# Side-chain swaps in an antibody Fv modelled against a bacterial J domain-containing protein

Target, a bacterial J domain-containing protein: MNHINRCYEILGLQPGVTLEQVKQAYRDLTMVWHPDRFSHNPRLQEKAQEELKKINEAYEVLKSSTFSASANTHSSSSASSTDERSDSQKTRQSNSY

Starting Fv (heavy chain H: and light chain L:, each numbered sequentially; residues without a prefix are the target's): VH: QVQLVQSGAEVKKPGASVKLSCKASGYTFTKYWIHWVRQAPGQSLEWLGWIDPDDGETQYSQKFQDRVTITRDTSARTSYMELSSLRSGDTAVYFCARGGDEYSYYPLGYWGKGTLVTVSS VL: DIQMTQSPDSLAVSLGERATINCKSSQSLYKEKYGRNLYAWYQQKPGQPPKVLIYWDGKRVSGVPDRFSASGSGTDFTLTISSLQAADVAVYYCHQTAEVPLTFGQGTKVEIK

A model of the two together, with the target as the first chain:
């Protein structure tokens, strides 16, 4: 199983789904692993941080891969993802603001 | 520290358009949705829409979808809201707001101070 | 659209006494996928933007005094201020994020009796 297929698996998806489906799965999983669910259990908080890191990394891989595949369609795809997406996993695990 | 700095007050005539800005600082701009919410004098809050600054995806309130456009400029870390075909009922303070953490686009934990738009003949 | 209806429209409470604000949604705010009710309570003072107090099944935002609490599920929600302080004089709004458009209640003005 290649790295791309593992990223789909981490997000609970079949390979080849649309970027919109990848984005929705990512957001659903970040809601499921939201730190607020685990504020009472330090061990589960640590696990949630680890899961969020995997989820974030898988999402960045699939977003980049799907964007590159879209660019090979012989049409001027205008997916101007100009954003510098930071993998700020550390800040997410302690946001009990 | 998170800041949302909004453009200054506007006075417009009916039928005109207005474009408001919301400049963000103190966080990674593309990681959090920006919402636009208005409040007419003495009235409740009314949600207009949101934008995901990462890819520019938007969702609008159906009431406003024919007249509102929300955009962003990632290099300027700024969201814009344009409302067209203005009428006196559009007189309100217009807020931008950001979600409270990276994993969720809700709650609206950080707000700009608001921009007053007055529509009068 | 989900309508959010608050009661009362205004409330006068003596300092140190309990203030209770109710909010009713026209549809359930519970999302099985997330296992929570998708709502929030905001405080707004004159000339200021709203400030979030409590969200999702009663989670209090960091820095909000513990005299603020929220309860309820489905369609019926309550914000409670257990011992009203002068600083709590404001208008309070409930807000739902279960479904677009993200609607607010009409507001409840809380005053000192």
């Amino acid at each position: 199983m290649n790295h791309i297929n593992r990223c789909y698996e981490i997000l609970g998806l079949q390979p080849g789904v649309t970027l919109e489906q990848v984005k929705q799965a990512y957001r659903d999983l970040t809601m499921v692993w939201h730190p607020d669910r685990f504020s009472h259990n330090p061990r589960l908080q640590e696990k949630a941080q680890e899961e969020l890191k995997k989820i974030n990394e898988a999402y960045e891989v699939l977003k980049s891969s799907t964007f590159s595949a879209s660019a090979n369609t012989h049409s001027s795809s205008s997916a101007s993802s100009t954003d510098e997406r930071s993998d700020s996993q550390k800040t997410r695990q302690s946001n009990s603001y | 520290q998170v800041q949302l700095v909004q453009s200054g007050a506007e006075v417009k005539k009916p039928g005109a358009s207005v474009k408001l800005s919301c400049k963000a600082s103190g966080y990674t701009f593309t990681k959090y949705w920006i919402h636009w919410v208005r409040q007419a004098p003495g009235q409740s809050l009314e949600w207009l829409g949101w934008i995901d600054p990462d890819d520019g995806e938007t969702q609008y309130s159906q009431k406003f979808q024919d007249r509102v456009t929300i955009t962003r400029d990632t290099s300027a870390r700024t969201s814009y809201m344009e409302l067209s075909s203005l009428r006196s009922g559009d007189t309100a303070v217009y807020f931008c707001a950001r979600g409270g953490d990276e994993y969720s686009y809700y709650p609206l934990g950080y707000w700009g101070k608001g921009t007053l738009v007055t529509v009068s003949s | 659209d989900i309508q959010m209806t608050q009661s009362p429209d205004s409330l006068a409470v003596s300092l140190g006494e309990r203030a209770t604000i109710n909010c009713k949604s026209s549809q359930s705010l519970y999302k099985e996928k997330y296992g929570r009710n998708l709502y929030a309570w905001y405080q707004q003072k004159p000339g200021q933007p709203p400030k979030v107090l409590i969200y999702w099944d009663g989670k209090r935002v960091s820095g909000v005094p513990d005299r603020f609490s929220a309860s309820g599920s489905g369609t019926d929600f309550t914000l409670t201020i257990s011992s009203l302080q002068a600083a709590d004089v404001a208008v309070y709004y409930c807000h739902q994020t279960a479904e677009v458009p993200l609607t607010f209640g009409q507001g409840t003005k809380v005053e000192i009796k």

All structures and binding outcomes here came from computational prediction, and none was measured in an experiment.

## 1. L:Y34→P/L:K59→R

L:Y34, in CDR-L1, hydrogen-bonded to target D28 and packed against D28 and M31. L:K59, in CDR-L2, lay against D36. The predicted effect of swapping both was detrimental to affinity, and the starting design remained the running best.

The mutant could not be placed reliably on the target, so its contacts were unknown. Arginine preserves the positive charge beside D36, whereas proline removes the aromatic ring and hydroxyl and restricts the backbone. Proline was therefore the likelier cause, although the pair could not be separated.

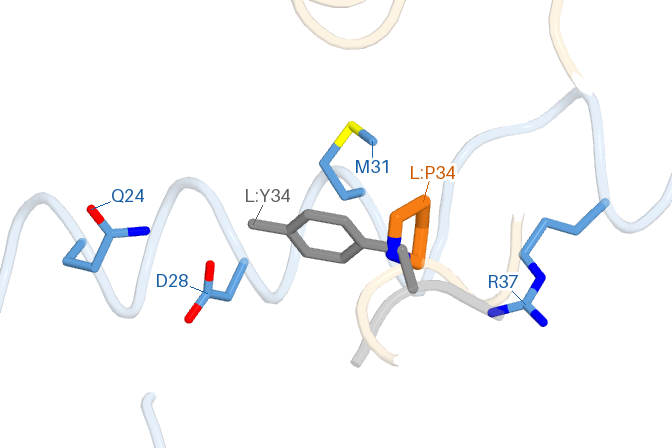
L:Y34→P near target Q24, D28, M31 and R37, with the old side chain in gray, the new one in orange and target residues in blue. Each close-up shows one of several predicted models, with close polar atoms joined by dashes; the text counts only contacts that most of the models share.

## 2. H:K31→E/H:W33→Q

In CDR-H1, H:K31 grazed target E60 and H:W33 packed against R27. With these swaps, the binder was expected to bind less tightly, and neither was kept.

No dependable pose emerged. Glutamate may have been repelled by E60, and glutamine lacks the broad aromatic face that suits an arginine side chain. Either change could have accounted for the loss.

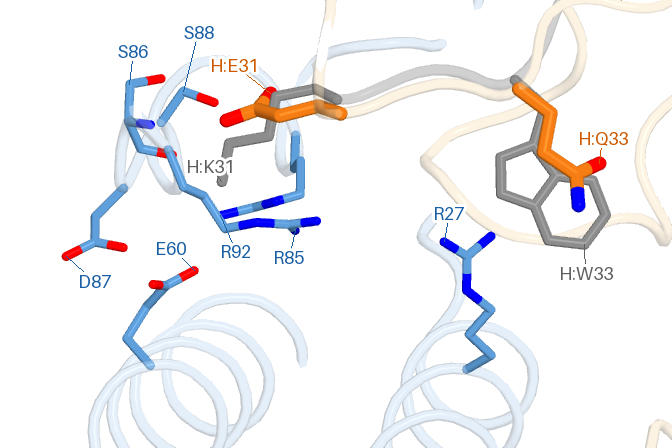
H:K31→E/H:W33→Q with nearby target residues, including R27 and E60.

## 3. H:G99→V

H:G99, at the base of CDR-H3, had no consistent contact with the target. When valine was tried, predicted binding rose, and the mutant became the running best.

Valine made no lasting contact either, but the pose shifted. H:E57 gained a salt bridge to R27, H:Y105 gained a hydrogen bond to T30, and H:Y106 packed against the target's terminal Y97. A branched residue allows fewer backbone conformations than glycine, so it may have steadied the loop in a shape that presented its other side chains better.

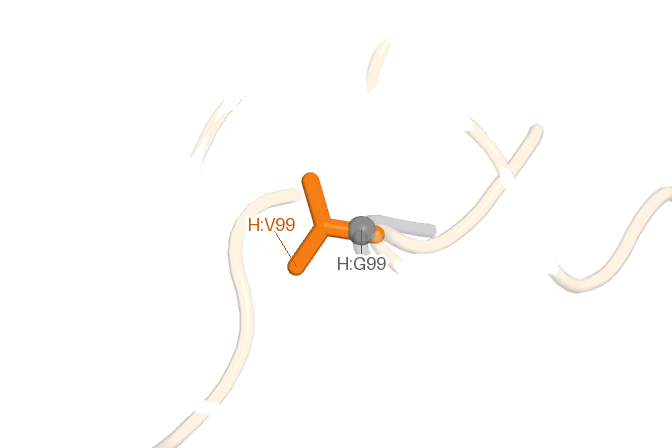
H:G99→V, with no target residue close enough to be drawn.

## 4. H:P107→L

H:P107, toward the far end of CDR-H3, likewise made no persistent target contact. The modelled effect of leucine on affinity was beneficial, and it joined H:V99 in the running best.

Leucine also stayed clear of the target. The pose moved again, losing the salt bridge from H:D52 to K23 and the packing of H:Y103 against N56. These losses did not explain the gain. Releasing the proline's backbone constraint may have let the loop settle differently.

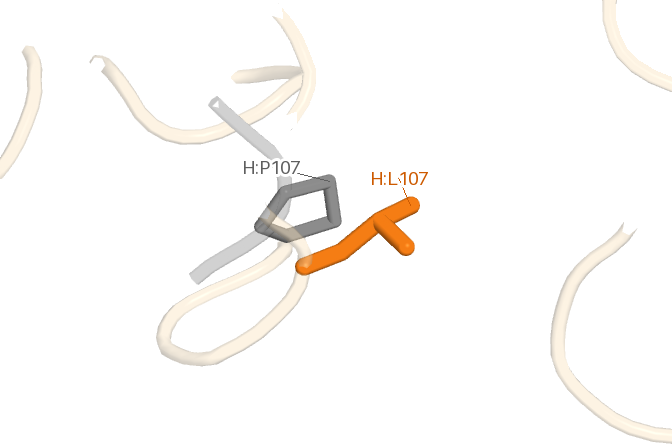
H:P107→L, with no target residue within drawing range.

## 5. L:K33→N

L:K33, in CDR-L1, packed against target D28 and formed a salt bridge with it. With asparagine there, the binder was expected to bind far less tightly, and the swap was discarded.

The prediction no longer settled on a clear binding mode. Asparagine is neutral and shorter than lysine, which suggested that D28 needed a partner with positive charge, longer reach or both.

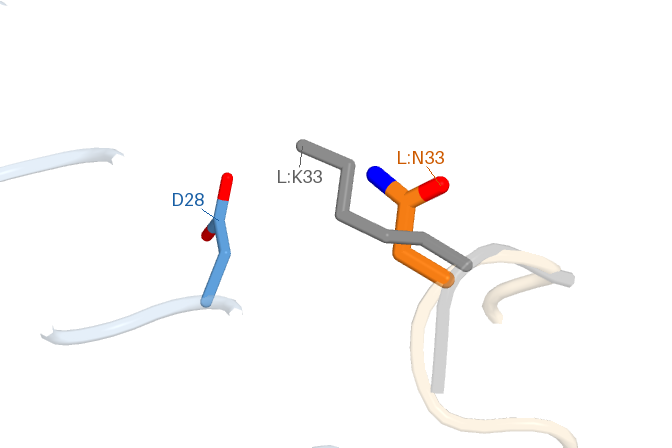
L:K33→N beside target D28.

## 6. L:Y34→L

In the running best, L:Y34 still hydrogen-bonded to D28 and lay against D28 and M31, and it also shared a backbone hydrogen bond with R37. When leucine was tried, binding dropped sharply in the model, so tyrosine stayed.

The mutant's position on the target was uncertain. Leucine could in principle pack against methionine, but it has neither a flat ring nor a donor for the D28 carboxylate. Hydrophobic bulk alone appeared insufficient at this partly polar site.

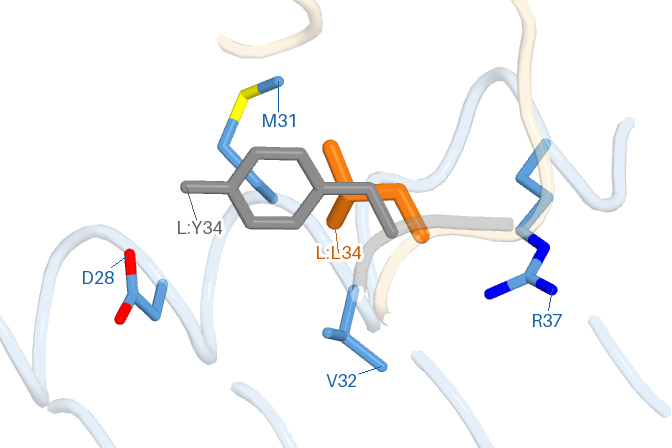
L:Y34→L among target D28, M31, V32 and R37.

## 7. H:D55→R

H:D55, in CDR-H2, formed a salt bridge with target K23. The computed effect of arginine on affinity was strongly detrimental, and the running best was unchanged.

No trustworthy complex was obtained. The swap reversed the charge facing K23, probably turning attraction into repulsion. The neighbouring H:E57 offered K23 another acidic partner, but this apparently did not compensate.

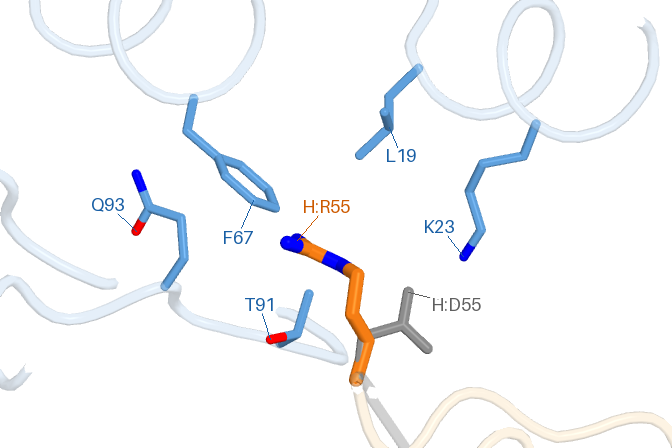
H:D55→R with target K23 and surrounding residues, including L19 and F67.

## 8. H:S104→G

H:S104, in the middle of CDR-H3, hydrogen-bonded to target H34. With glycine in its place, the binder was expected to bind much less tightly, and serine was retained.

The model gave no reliable placement. Glycine removes the hydroxyl and adds flexibility between H:Y103 and H:Y105, both of which packed against the target. The loss could have reflected the missing hydrogen bond, a looser loop or both.

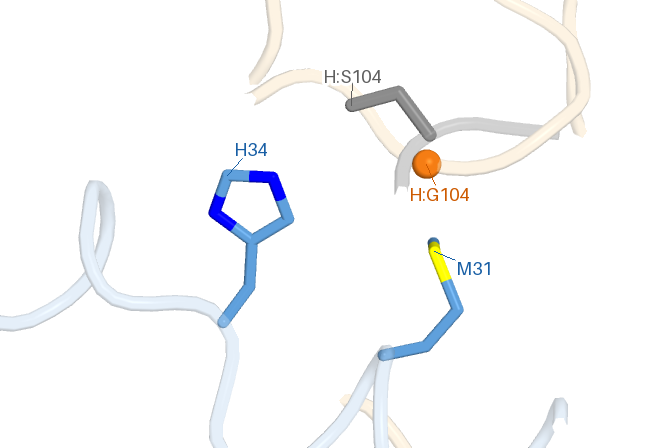
H:S104→G next to target M31 and H34.

## 9. L:Y34→F

This swap removed only the hydroxyl of L:Y34, the residue that hydrogen-bonded to D28, packed against D28 and M31 and had a backbone hydrogen bond with R37. When it was tried, predicted binding fell steeply, and it was not carried forward.

The pose was unresolved even though the ring remained. This pointed to the hydroxyl, most likely through its bond to D28, as essential in the model. The same reading fitted the proline and leucine mutants, which also lacked it.

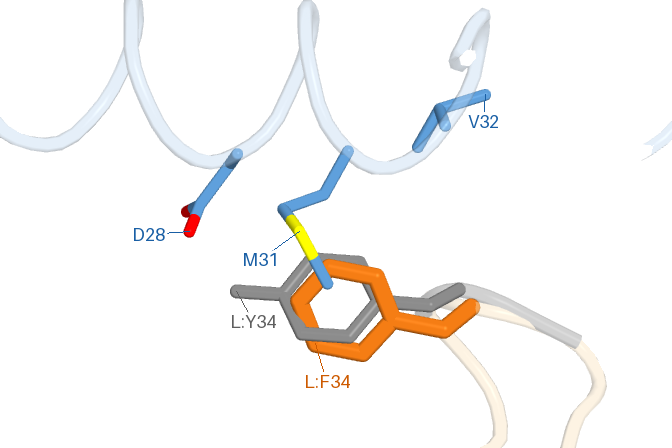
L:Y34→F facing target D28, M31 and V32.

## 10. H:D54→A/H:Y105→D

H:D54, in CDR-H2, formed a salt bridge with target K63. H:Y105, in CDR-H3, packed against R27 and M31 and hydrogen-bonded to T30. The predicted effect of the pair on affinity was severely detrimental, and both swaps were dropped.

The mutant adopted no convincing orientation. Alanine cannot pair with K63, and aspartate, although opposite in charge to R27, cannot cover the helix surface as tyrosine did. The share of each swap was unknown.

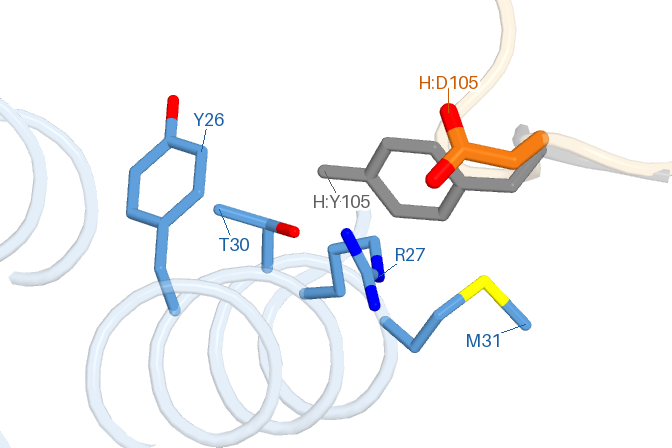
H:Y105→D near target Y26, R27, T30 and M31.

## 11. H:Y105→N

Here H:Y105, with its packing on R27 and M31 and its hydrogen bond to T30, was changed alone. With asparagine, the binder was expected to bind far less tightly, leaving the running best as it was.

New contacts could not be assigned with confidence. Asparagine can form hydrogen bonds but is much smaller than tyrosine, so polarity without the ring's reach and surface seemed inadequate. Losing this tyrosine could also have been enough to explain the preceding double mutant.

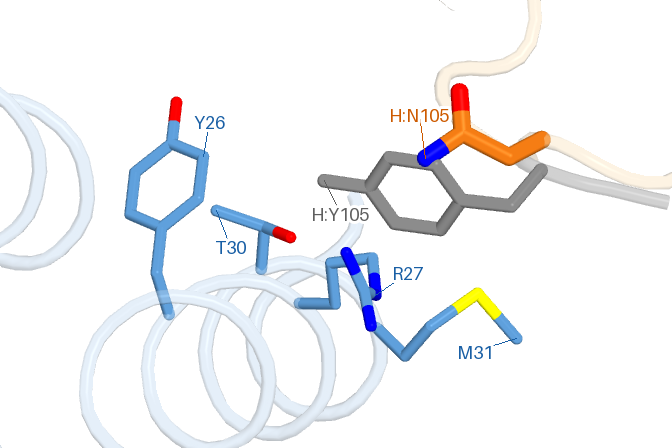
H:Y105→N alongside target Y26, R27, T30 and M31.

## 12. H:S104→A/L:Y34→G

H:S104 hydrogen-bonded to target H34, while L:Y34 engaged D28, M31 and R37. When alanine and glycine were tried together, modelled binding dropped heavily, and neither was adopted.

The complex was poorly defined. Each swap removed a hydroxyl, and glycine also removed the ring that lay against M31. Because smaller changes at L:Y34 had already been damaging in the model, this mutant said little about alanine at H:S104.

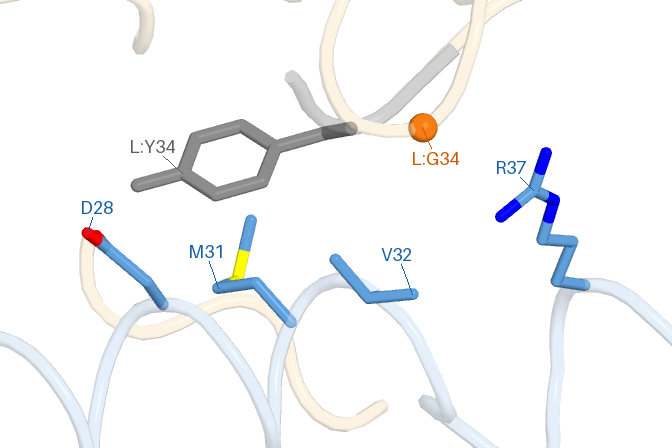
L:Y34→G near target D28, M31, V32 and R37.

## 13. H:D55→V/H:Y105→V

H:D55 was paired with target K23, and H:Y105 contacted R27, T30 and M31. The expected effect of the two valines on affinity was strongly detrimental, so the running best stood.

No credible pose was found. Valine offers no charge for K23, and it is too short and nonpolar to reproduce the tyrosine's packing and hydrogen bond. Both positions had been sensitive when changed singly, so either swap might have sufficed.

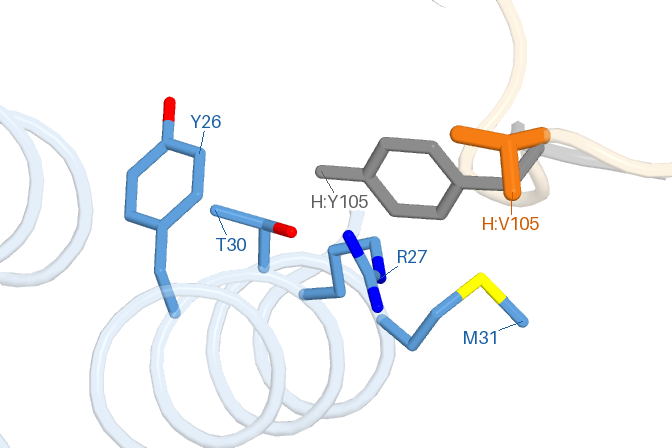
H:Y105→V beside target Y26, R27, T30 and M31.

## 14. H:Y105→P

H:Y105 bridged R27 and M31 along the target helix and hydrogen-bonded to T30. With proline there, the binder was expected to bind much less tightly, and the swap was rejected.

The placement was again too uncertain to interpret. Proline may have distorted CDR-H3, but the simpler inference covered aspartate, asparagine and valine too: none supplied a large aromatic side chain tipped with a hydroxyl.

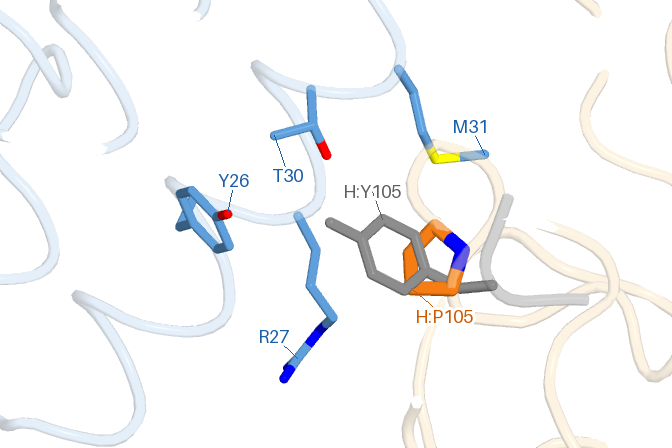
H:Y105→P with target Y26, R27, T30 and M31.

## 15. H:E102→R/L:A98→L

Neither H:E102, in CDR-H3, nor L:A98, in CDR-L3, contacted the target consistently. When both swaps were tried, predicted binding rose, and the mutant became the running best.

H:R102 only brushed Y26 and N56, and L:L98 made no regular target contact. The pose shifted, and L:Y34 gained packing against V32. The longer, oppositely charged arginine may have suited the edge of the site, or leucine may have adjusted the packing between loops. The gain could not be assigned to either alone.

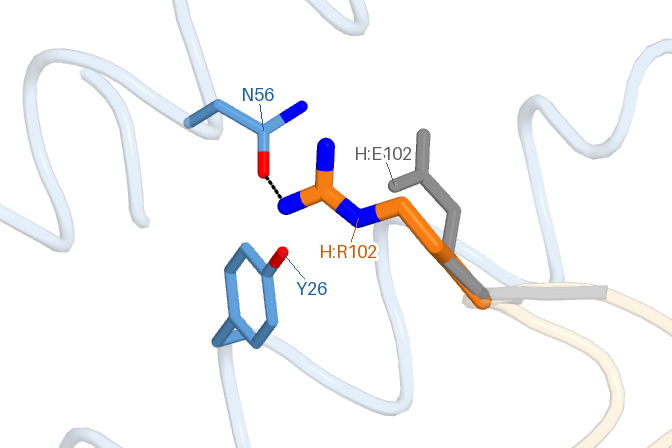
H:E102→R near target Y26 and N56.

## Overall best design

The best design carried H:G99→V/H:E102→R/H:P107→L/L:A98→L. It was predicted to bind far better than the start, with moderate confidence in the modelled interface.

Final sequence: VH: QVQLVQSGAEVKKPGASVKLSCKASGYTFTKYWIHWVRQAPGQSLEWLGWIDPDDGETQYSQKFQDRVTITRDTSARTSYMELSSLRSGDTAVYFCARVGDRYSYYLLGYWGKGTLVTVSS VL: DIQMTQSPDSLAVSLGERATINCKSSQSLYKEKYGRNLYAWYQQKPGQPPKVLIYWDGKRVSGVPDRFSASGSGTDFTLTISSLQAADVAVYYCHQTLEVPLTFGQGTKVEIK

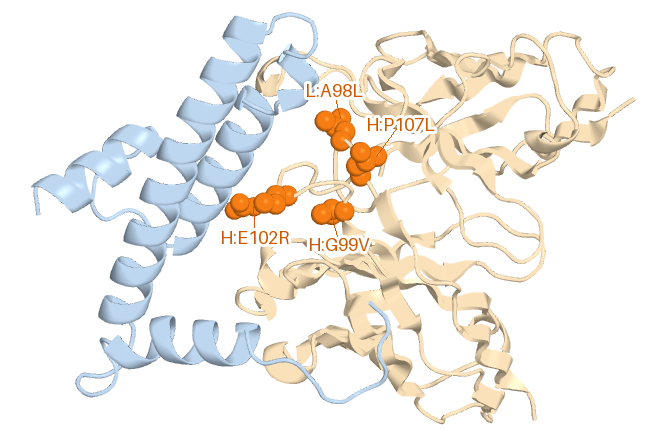
The whole final complex, with the target in pale blue, the binder in pale orange and side chains that differ from the start as orange spheres.

## What the predictions favored for this target

The interface centred on the target helix running from K23 to V32. The predictions favored tyrosine at H:Y105, against R27, T30 and M31, and at L:Y34, against D28, M31 and V32, where even phenylalanine fell short. They also favored complementary charges, with acidic H:D55 facing K23 and basic L:K33 facing D28. Serine was preferred to glycine at H:S104, although its bond to H34 was not among the final design's main contacts.

H:W33 against R27, H:D54 against K63 and L:K59 against D36 were changed only in pairs, so their individual importance was less certain. H:E57 paired with K23 and R27, H:D101 bonded to H34, H:Y103 met T30, L52 and N56, L:R36 met M31 and R37, L:Y55 bonded to D36, and L:W56 covered M31 and H34, but none of these was tested.

The predictions argued against shrinking the contact tyrosines, removing the L:Y34 hydroxyl, or neutralizing or reversing the charges that faced D28 and K23. Predicted gains came instead from CDR3 positions with little or no direct contact: valine at heavy position 99, leucine at heavy 107, and arginine at heavy 102 together with leucine at light 98. These probably acted by adjusting how the existing contact residues met the target.